# A minibinder on the helical surface of a winged helix regulator

The surface this binder covered was mostly helical, with leucines and aromatic side chains set among a few polar residues. It belonged to a winged helix-turn-helix transcriptional regulator from Cyanophyceae, and against it lay two helices of a 74-residue minibinder.

The target sequence was: MPKSSSRVRFPASYLGQLTQLLQLLSDETRLSLVLWLAQGESSVSELCAELKLPQSTVSHHLGLLRLAGLVQSRRQGRQVYYHINQVLWRRMASSFFDHLPEGEVRRLTLDRFVIQELP

The starting binder was: SKKEKKKLREAFAKEFSKFLKELKKEGLEEKIEKALAAVAFLFRFILNSSAGESPEALERYLEAFKEFFKSAKS

Structure prediction before any mutation:
């Protein structure tokens, strides 16, 4: 018998998204930027100050995140602001949990946490 | 309380990055289930942060991830 999770089927494009997500967020700086932006929009200047990183470094990582669609930017005057792409994140999470097999992974993540409805 | 959330975000980023680094050292069959669990924790942490969850809630998610990480080593 296959394991309890053996019947998981993600669309190929979705598996590509998950792979890209993990590759991008395996860098601690990029993960920190996403986590900071998850709580609210920030300017590049604020991110540099809060993370204590040079602007060239922050801008580089934000560029990679933006090209992947994980964050979005807007210009206001001479400032550039970033925020997480909430629509994409909600869609990825909803699709992931809808396809998550019953079994050990589901028990480890669902039974130990308060489950929040996705916004 | 922004200070508390900042510390929790930094701790999660550190633990998550460490977990992915350790995952590379394991066999492929073990990686798949552990990778899926890691994605679940990531989505929960990101979305709860975006929803304005309390530091206490974020701390619970961080502690649960640490427990998962510890059990995944065995």
């Amino acid at each position: 018998m296959p394991k309890s999770s053996s019947r998981v089927r993600f669309p190929a494009s979705y598996l590509g998204q998950l792979t890209q997500l993990l590759q991008l967020l395996s860098d601690e700086t990029r993960l920190s930027l996403v986590l900071w932006l998850a709580q609210g929009e920030s300017s590049v200047s604020e991110l540099c100050a809060e993370l204590k990183l040079p602007q060239s470094t922050v801008s580089h990582h934000l560029g990679l995140l933006r090209l992947a669609g994980l964050v979005q930017s807007r210009r206001q005057g001479r400032q550039v602001y970033y925020h997480i792409n909430q629509v994409l994140w909600r869609r990825m999470a909803s699709s992931f949990f809808d396809h998550l097999p019953e079994g050990e992974v589901r028990r480890l993540t669902l039974d130990r946490f308060v489950i929040q409805e996705l916004p | 309380s922004k200070k508390e959330k900042k510390k929790l975000r930094e701790a999660f980023a550190k633990e998550f990055s460490k977990f992915l680094k350790e995952l590379k050292k394991e066999g492929l069959e073990e990686k798949i289930e552990k990778a899926l669990a890691a994605v679940a924790f990531l989505f929960r942490f990101i979305l709860n942060s975006s929803a304005g969850e309390s530091p206490e809630a974020l701390e619970r998610y961080l502690e649960a991830f640490k427990e998962f990480f510890k059990s995944a080593k065995s």

Every structure and outcome here came from computational prediction, and none was confirmed by experiment. Each design added two mutations to the current lead, initially the starting binder, and was compared with it. All mutations were in the binder.

## The second helix and its neighbours

Design 1, p.Leu36Val+p.Leu42Thr, was predicted to be strongly deleterious. Binder Leu36 had rested on target Phe10 and Phe96, and binder Leu42 on target Leu21 and Leu25. Shorter side chains, one of them polar, may have covered these oily patches poorly, but the mutant could not be placed reliably.

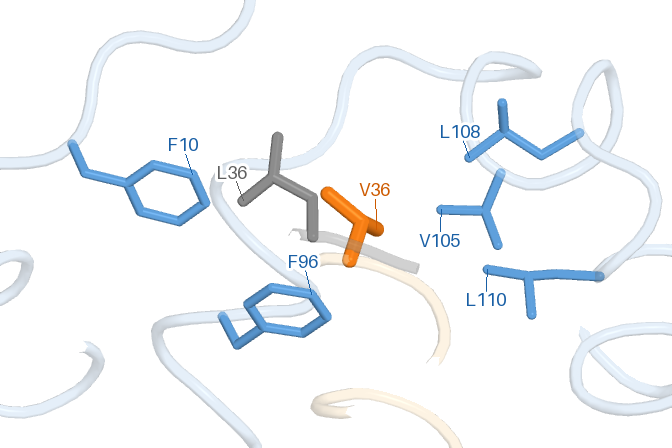
The site of p.Leu36Val, with the old side chain gray, the new one orange and target residues, including Phe10 and Phe96, blue. Dashes in these pictures mark polar contacts in a single prediction; the text follows the consensus of the predictions, so the two can differ.

With p.Ala13Tyr+p.Glu33Leu, design 2 had much lower predicted affinity. Binder Ala13 had sat against target Leu31, while binder Glu33 had no consistent partner. A tyrosine ring may have been too large for alanine's place, although again there was no trustworthy complex to inspect.

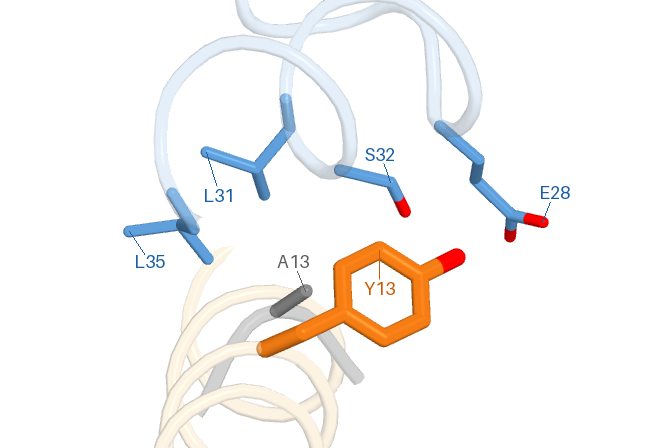
The mutation p.Ala13Tyr beside target Glu28, Leu31, Ser32 and Leu35.

In design 3, p.Ser49Gln+p.Ala64Tyr, the modelled interaction got weaker. Binder Ser49 had grazed target Ala38 and Gln39, whereas glutamine hydrogen-bonded to the backbone of target Leu35. On the third helix, tyrosine lost alanine's faint contact with target Phe113. These contacts did not explain the decline.

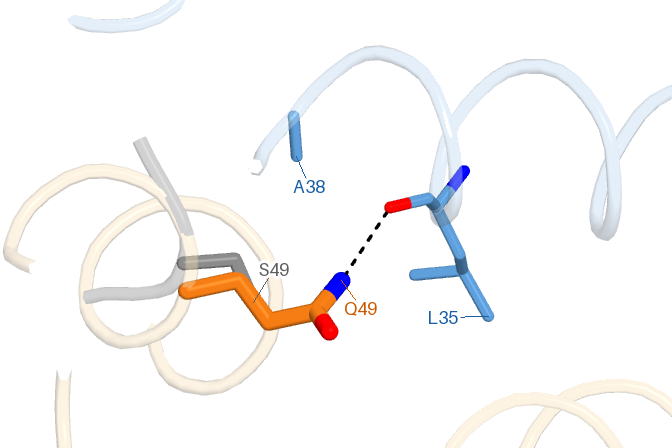
A view of p.Ser49Gln with target Leu35 and Ala38.

Design 4, p.Arg44Trp+p.Glu53Ser, was predicted to weaken binding greatly. Binder Arg44 had lain along target Leu110 and Ile115, but tryptophan met target Phe113 instead, and the mutated loop position stayed unengaged. Binder Lys6 also lost its salt bridge to target Glu50, so the rigid ring may have shifted the whole binder.

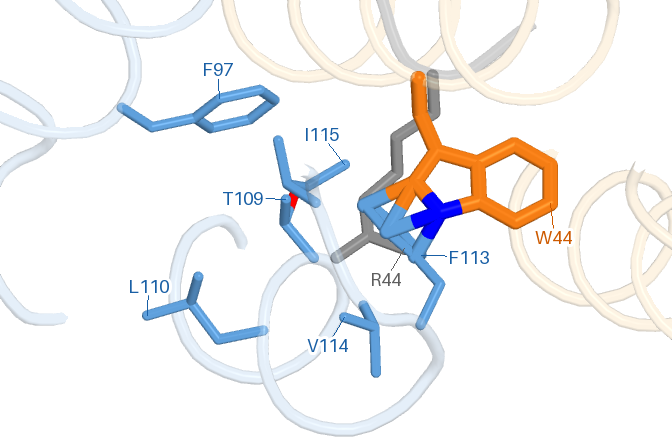
The site of p.Arg44Trp among target Leu110, Phe113 and Ile115.

## Both helices along the leucine-rich face

The pair p.Arg9Asn+p.Glu29Gln in design 5 was predicted to be neutral. Asparagine gave up arginine's contact with target Trp36, but still touched target Leu35, now bonding to its backbone, and kept a hydrogen bond to target Gln39. The new glutamine only brushed target Arg7. Gains and losses seemed to cancel, and the starting binder remained the current lead.

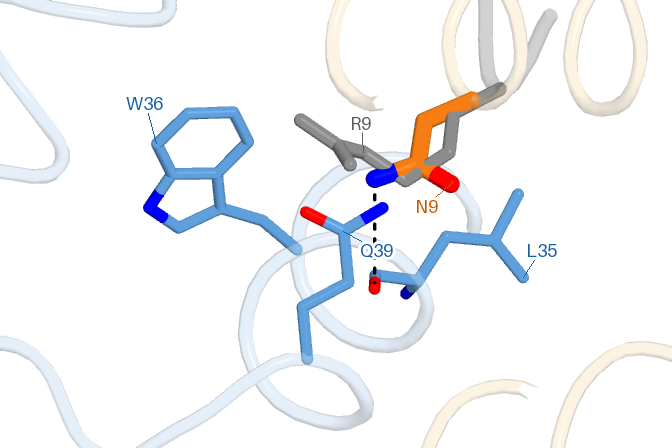
Target Leu35, Trp36 and Gln39 around p.Arg9Asn.

For design 6, p.Leu20Val+p.Ile46Val, predicted affinity was much higher. Binder Val20 kept leucine's contact with target Ser26 and added target Leu22, while binder Val46 held target Trp89 and released Val34. Elsewhere, binder Ser17, Ile32 and Leu42 gained contacts with target Ser26, Leu15 and Trp89, respectively. Each mutation removed one carbon, which perhaps let the helices settle closer. Both were carried forward in the current lead.

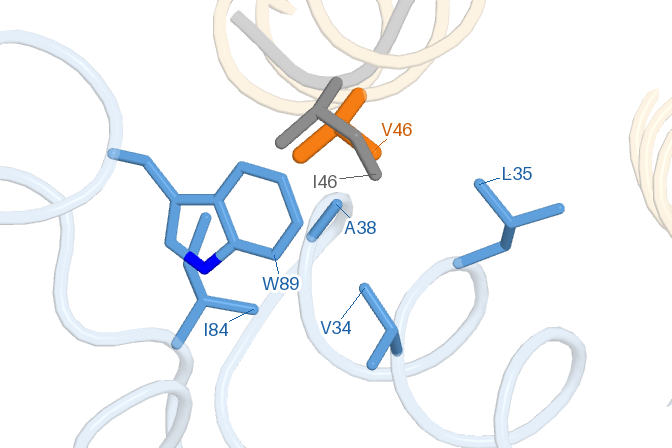
The mutation p.Ile46Val near target Val34, Ile84 and Trp89.

Design 7, p.Leu36Ile+p.Tyr61Leu, left predicted affinity about the same and was not kept. Isoleucine met target Phe10 and Phe96 as leucine had, plausibly because the two share a size and a hydrophobic character. Binder position 61 went from no lasting contact to a glancing one with target Leu110.

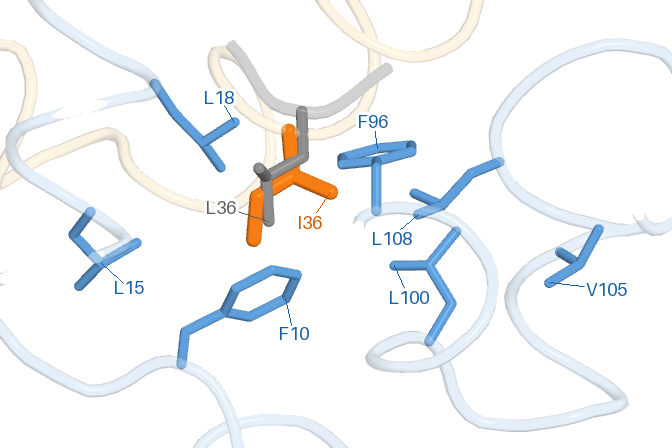
A view of p.Leu36Ile with target Phe10, Leu15, Leu18 and Phe96.

## Around target Phe96 and Thr109

Design 8 carried p.Ala37Gly+p.Asn48Leu, and the modelled interaction hardly changed. Glycine lost alanine's marginal contact with target Thr109, and binder position 48 had no regular partner as either residue. Neither side chain appeared to contribute much, and the current lead stood.

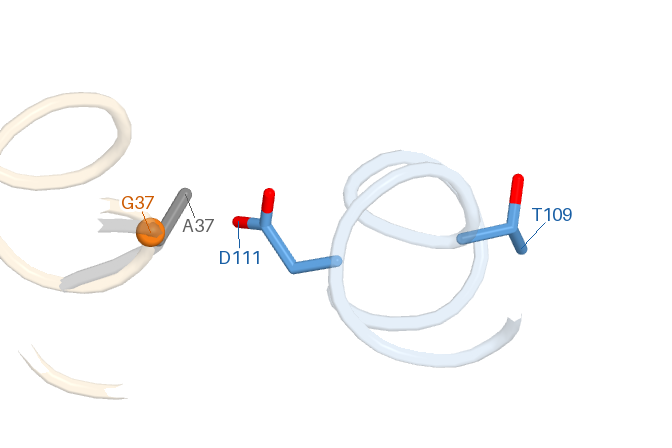
The site of p.Ala37Gly near target Thr109 and Asp111.

The mutations of design 9, p.Leu28Asn+p.Ala40Phe, were predicted to be deleterious. Binder Leu28 had covered target Thr19 and Gln23, and the polar asparagine held neither. Phenylalanine kept alanine's partners, target Phe96 and Phe97, and added Thr109 and Phe113, but binder Ile32 came off target Leu15. Either the lost loop contact or crowding by the ring could have been responsible.

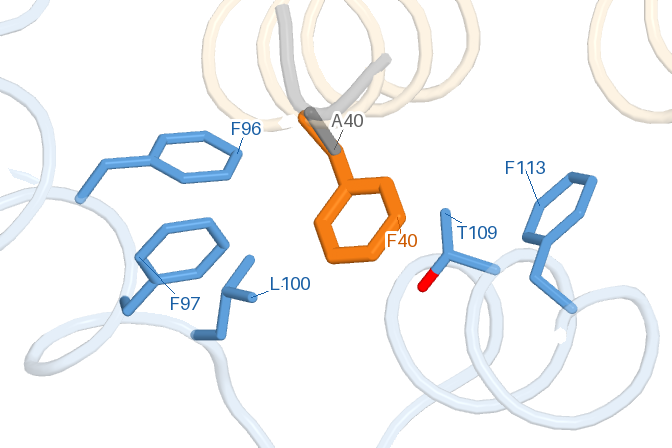
Target Phe96, Phe97, Thr109 and Phe113 around p.Ala40Phe.

With p.Ile32Tyr+p.Arg44Met, design 10 had lower predicted affinity. Binder position 32 traded target Leu15 for Val8. Arginine, which in the current lead lay against target Arg112 and Phe113, gave way to a methionine resting on target Thr109. The new contacts apparently did not make up for the old ones.

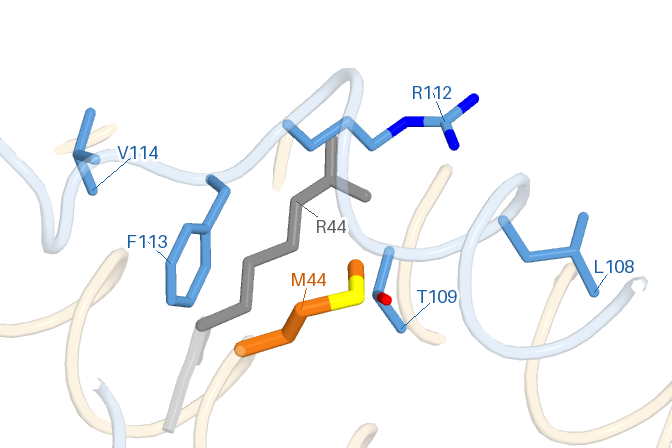
The mutation p.Arg44Met beside target Thr109, Arg112 and Phe113.

## The two flanks of the interface

Design 11, p.Ser17Thr+p.Arg44Thr, was predicted to strengthen binding. Binder Ser17 had touched target Ser26 and Glu28, and threonine, with its extra methyl group, also reached target Asp27 and Leu31. Binder Thr44 gave up arginine's packing and only skimmed target Phe97, Thr109 and Phe113, while binder Val39 gained target Leu18. Fuller packing at one site or less bulk at the other may have helped. Both threonines joined the current lead.

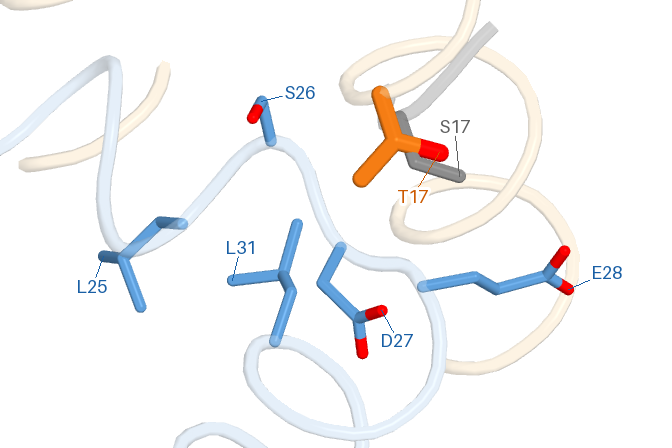
A view of p.Ser17Thr with target Ser26, Asp27, Glu28 and Leu31.

In design 12, p.Arg9Leu+p.Ala40Gly, the predicted effect was neutral, and neither mutation was kept. Leucine retained arginine's contacts with target Leu35 and Gln39, without the hydrogen bond. Glycine only grazed target Phe96 and Phe97, where alanine had nestled. A new contact between binder Phe12 and target Leu35 may have offset some of the loss.

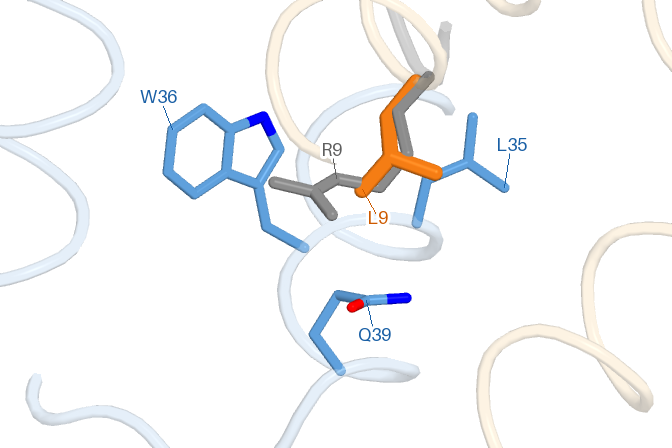
The site of p.Arg9Leu beside target Leu35, Trp36 and Gln39.

Design 13, p.Phe41Tyr+p.Ala51Val, roughly matched the current lead in predicted affinity and did not replace it. Binder Phe41 had leaned on target Leu108 and Thr109, which the more polar tyrosine did not sustain. Binder position 51 exchanged a light touch on target Gln116 for one on Arg90. The ring's contacts thus looked dispensable.

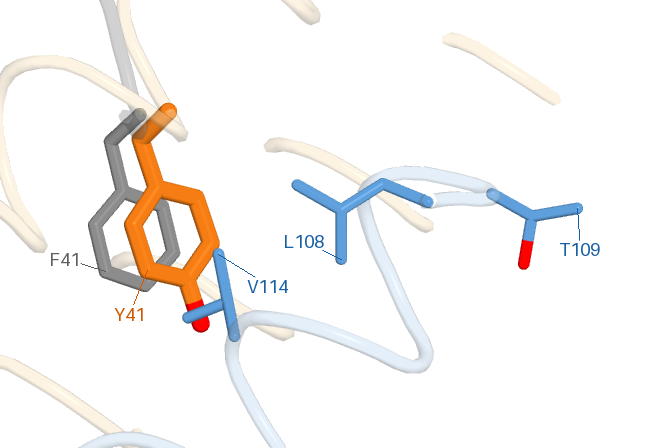
Target Leu108, Thr109 and Val114 near p.Phe41Tyr.

## The aromatic patch from target Trp89 to Phe97

With p.Lys24Arg+p.Ala40Val in design 14, the modelled interaction got much weaker. Arginine preserved lysine's hydrogen bond to target Ser26. Valine still met target Phe96 and Phe97 but lost Thr109, and binder Thr17 and Leu28 slipped from target Asp27 and Gln23, respectively. Valine branches close to the backbone and may have wedged the helix away, consistent with the earlier decline when phenylalanine occupied this position.

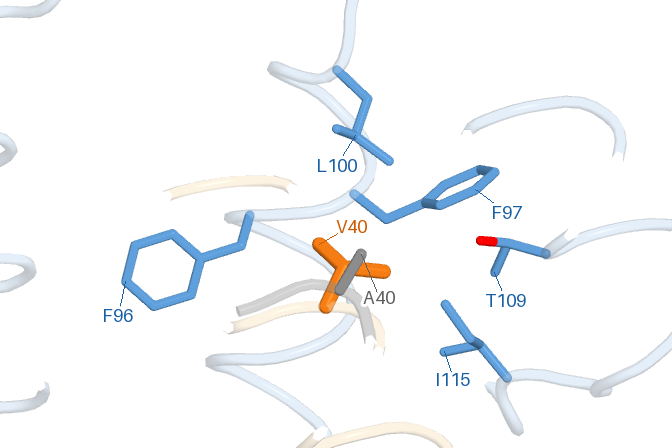
The mutation p.Ala40Val among target Phe96, Phe97 and Thr109.

Design 15, p.Leu42Met+p.Asn48Leu, was predicted to weaken binding. Methionine kept leucine's partners, target Leu21, Leu25 and Trp89, but binder Thr17 lost target Leu31 and binder Val39 lost target Leu18. Binder Leu48 again made no lasting contact and had already appeared in a neutral design. Suspicion therefore fell on methionine, whose flexible chain may have fitted less snugly.

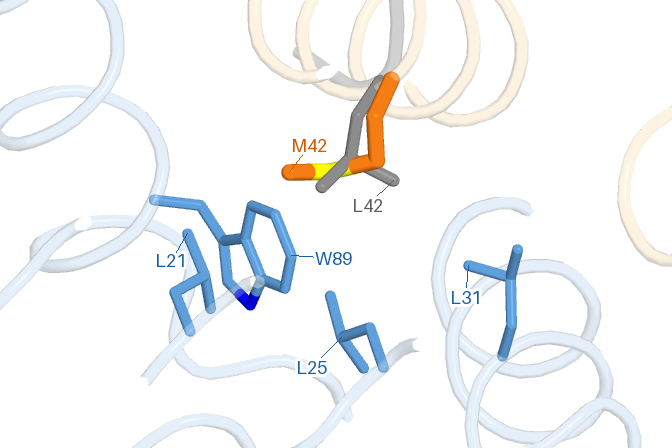
A view of p.Leu42Met with target Leu21, Leu25 and Trp89.

The pair p.Val46Ile+p.Asn48Ser in design 16 was predicted to be neutral and was set aside. Restoring isoleucine recovered target Val34 alongside Trp89, while binder position 48 stayed unengaged. Since this reversal made so little difference, the gain in design 6 probably owed more to binder Val20, although that mutation was never tested alone.

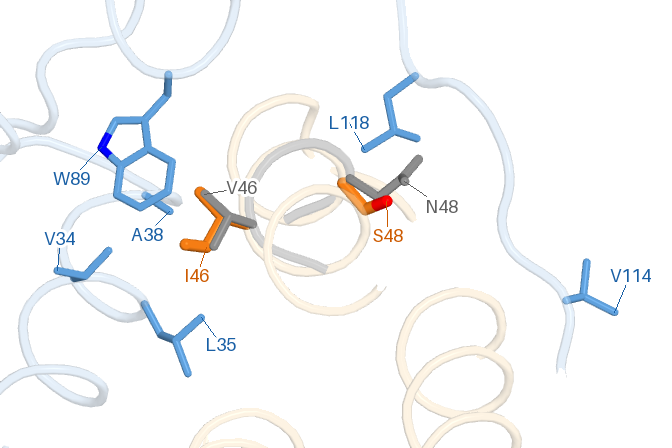
The mutations p.Val46Ile+p.Asn48Ser with target Val34, Trp89, Val114 and Leu118.

## The binder's phenylalanines

For design 17, p.Phe16Met+p.Ala57Met, predicted affinity was lower. Binder Phe16 had bridged target Leu22 and Leu31, and methionine reached only the latter. Binder position 57, previously without a partner, just brushed target Gln116. The likelier cost was losing a broad ring that could span both leucines.

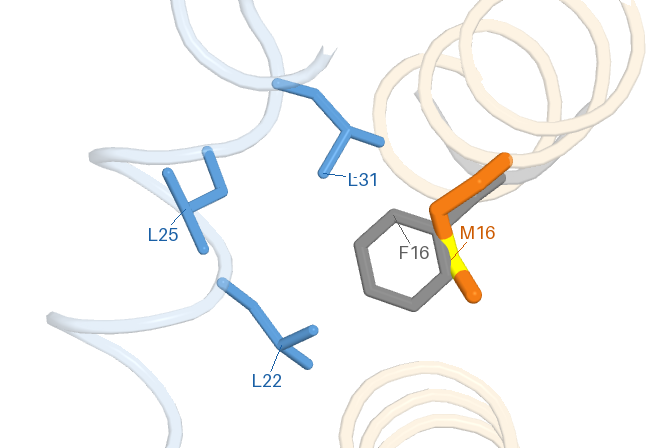
Target Leu22, Leu25 and Leu31 around p.Phe16Met.

Design 18, p.Phe12Ile+p.Leu36Ile, was predicted to be highly deleterious. Binder position 12 moved from target Leu31 to Leu35, binder Ala13 also lost target Leu31, and binder Arg9 lost its hydrogen bond to target Gln39. Binder Ile36 kept target Phe10 and Phe96 and added Leu100, Val105 and Thr109. Because that isoleucine had been tolerated in design 7, a first helix unsettled by losing its Phe12 ring seemed the better explanation.

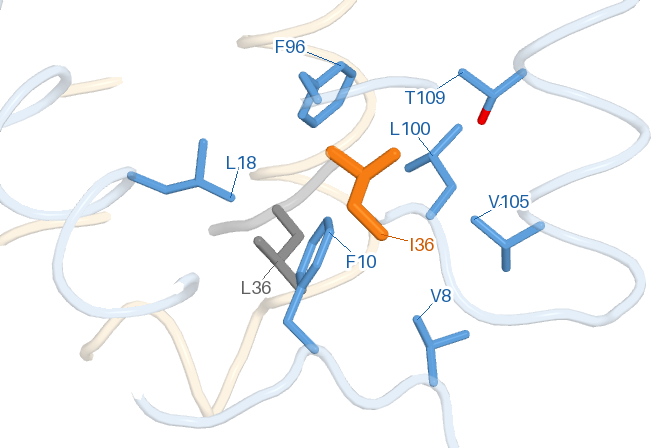
The site of p.Leu36Ile among target Phe10, Phe96, Leu100, Val105 and Thr109.

In design 19, p.Glu33Thr+p.Phe43Ile, the modelled interaction became far weaker. Binder Phe43 had stretched from target Leu21 to Trp89, Met92, Ala93 and Phe96, and isoleucine no longer reached Leu21. Threonine lay on target Pro101, whereas glutamate had grazed target Ser6 and Arg7. Binder Phe16 also lost target Leu22, suggesting that an underfilled pocket, or the new threonine contact, had disturbed the wider fit.

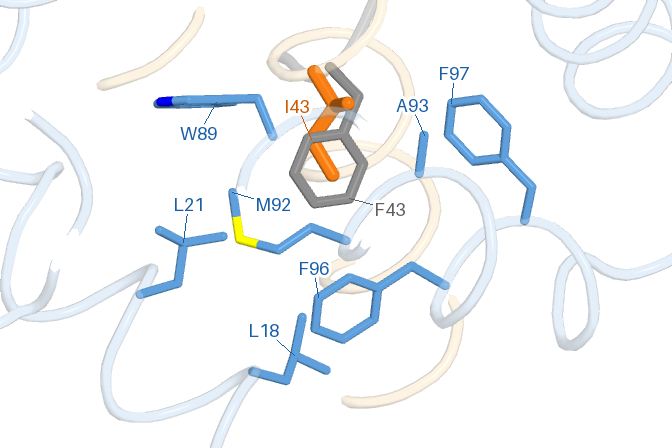
The mutation p.Phe43Ile with target Leu21, Trp89, Met92, Ala93 and Phe96.

## The whole interface

The best binder overall was design 11, which carried p.Ser17Thr+p.Leu20Val+p.Arg44Thr+p.Ile46Val. Its predicted affinity was much higher than that of the starting binder, and its interface was modelled with confidence.

Its sequence was: SKKEKKKLREAFAKEFTKFVKELKKEGLEEKIEKALAAVAFLFTFVLNSSAGESPEALERYLEAFKEFFKSAKS

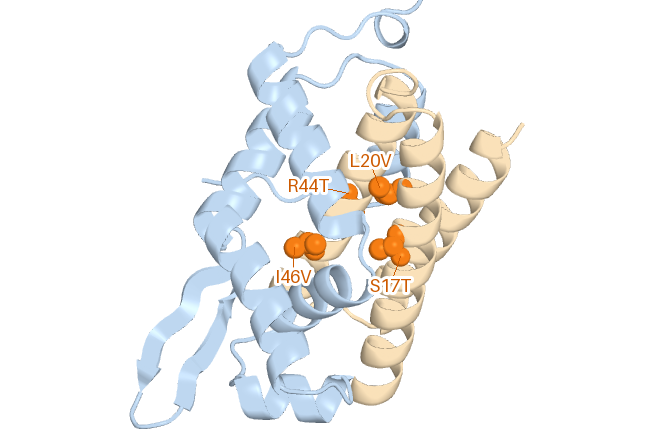
The whole final complex, with the target pale blue, the binder pale orange and the side chains that differ from the start as orange spheres.

Because mutations came in pairs, the preferences of single positions remained inferences. On the binder's second helix, the predictions favored a hydrophobic core: leucine or isoleucine at 36 against target Phe10 and Phe96, leucine at 42 against target Leu21 and Leu25, phenylalanine at 43 among the target's aromatic rings, and valine or isoleucine at 46 on target Trp89. Alanine or glycine suited binder position 40, and a short threonine suited 44.

On the first helix, they favored phenylalanines at 12 and 16 and alanine at 13 over the target's leucines, with compact threonine at 17 and valine at 20 beside target Ser26. Binder positions 9, 41 and 48 tolerated change. Above all, the predictions argued against adding bulk at binder positions 13 and 40, putting large rings at 32 or 44, shortening both 36 and 42, and removing the rings at 12, 16 and 43.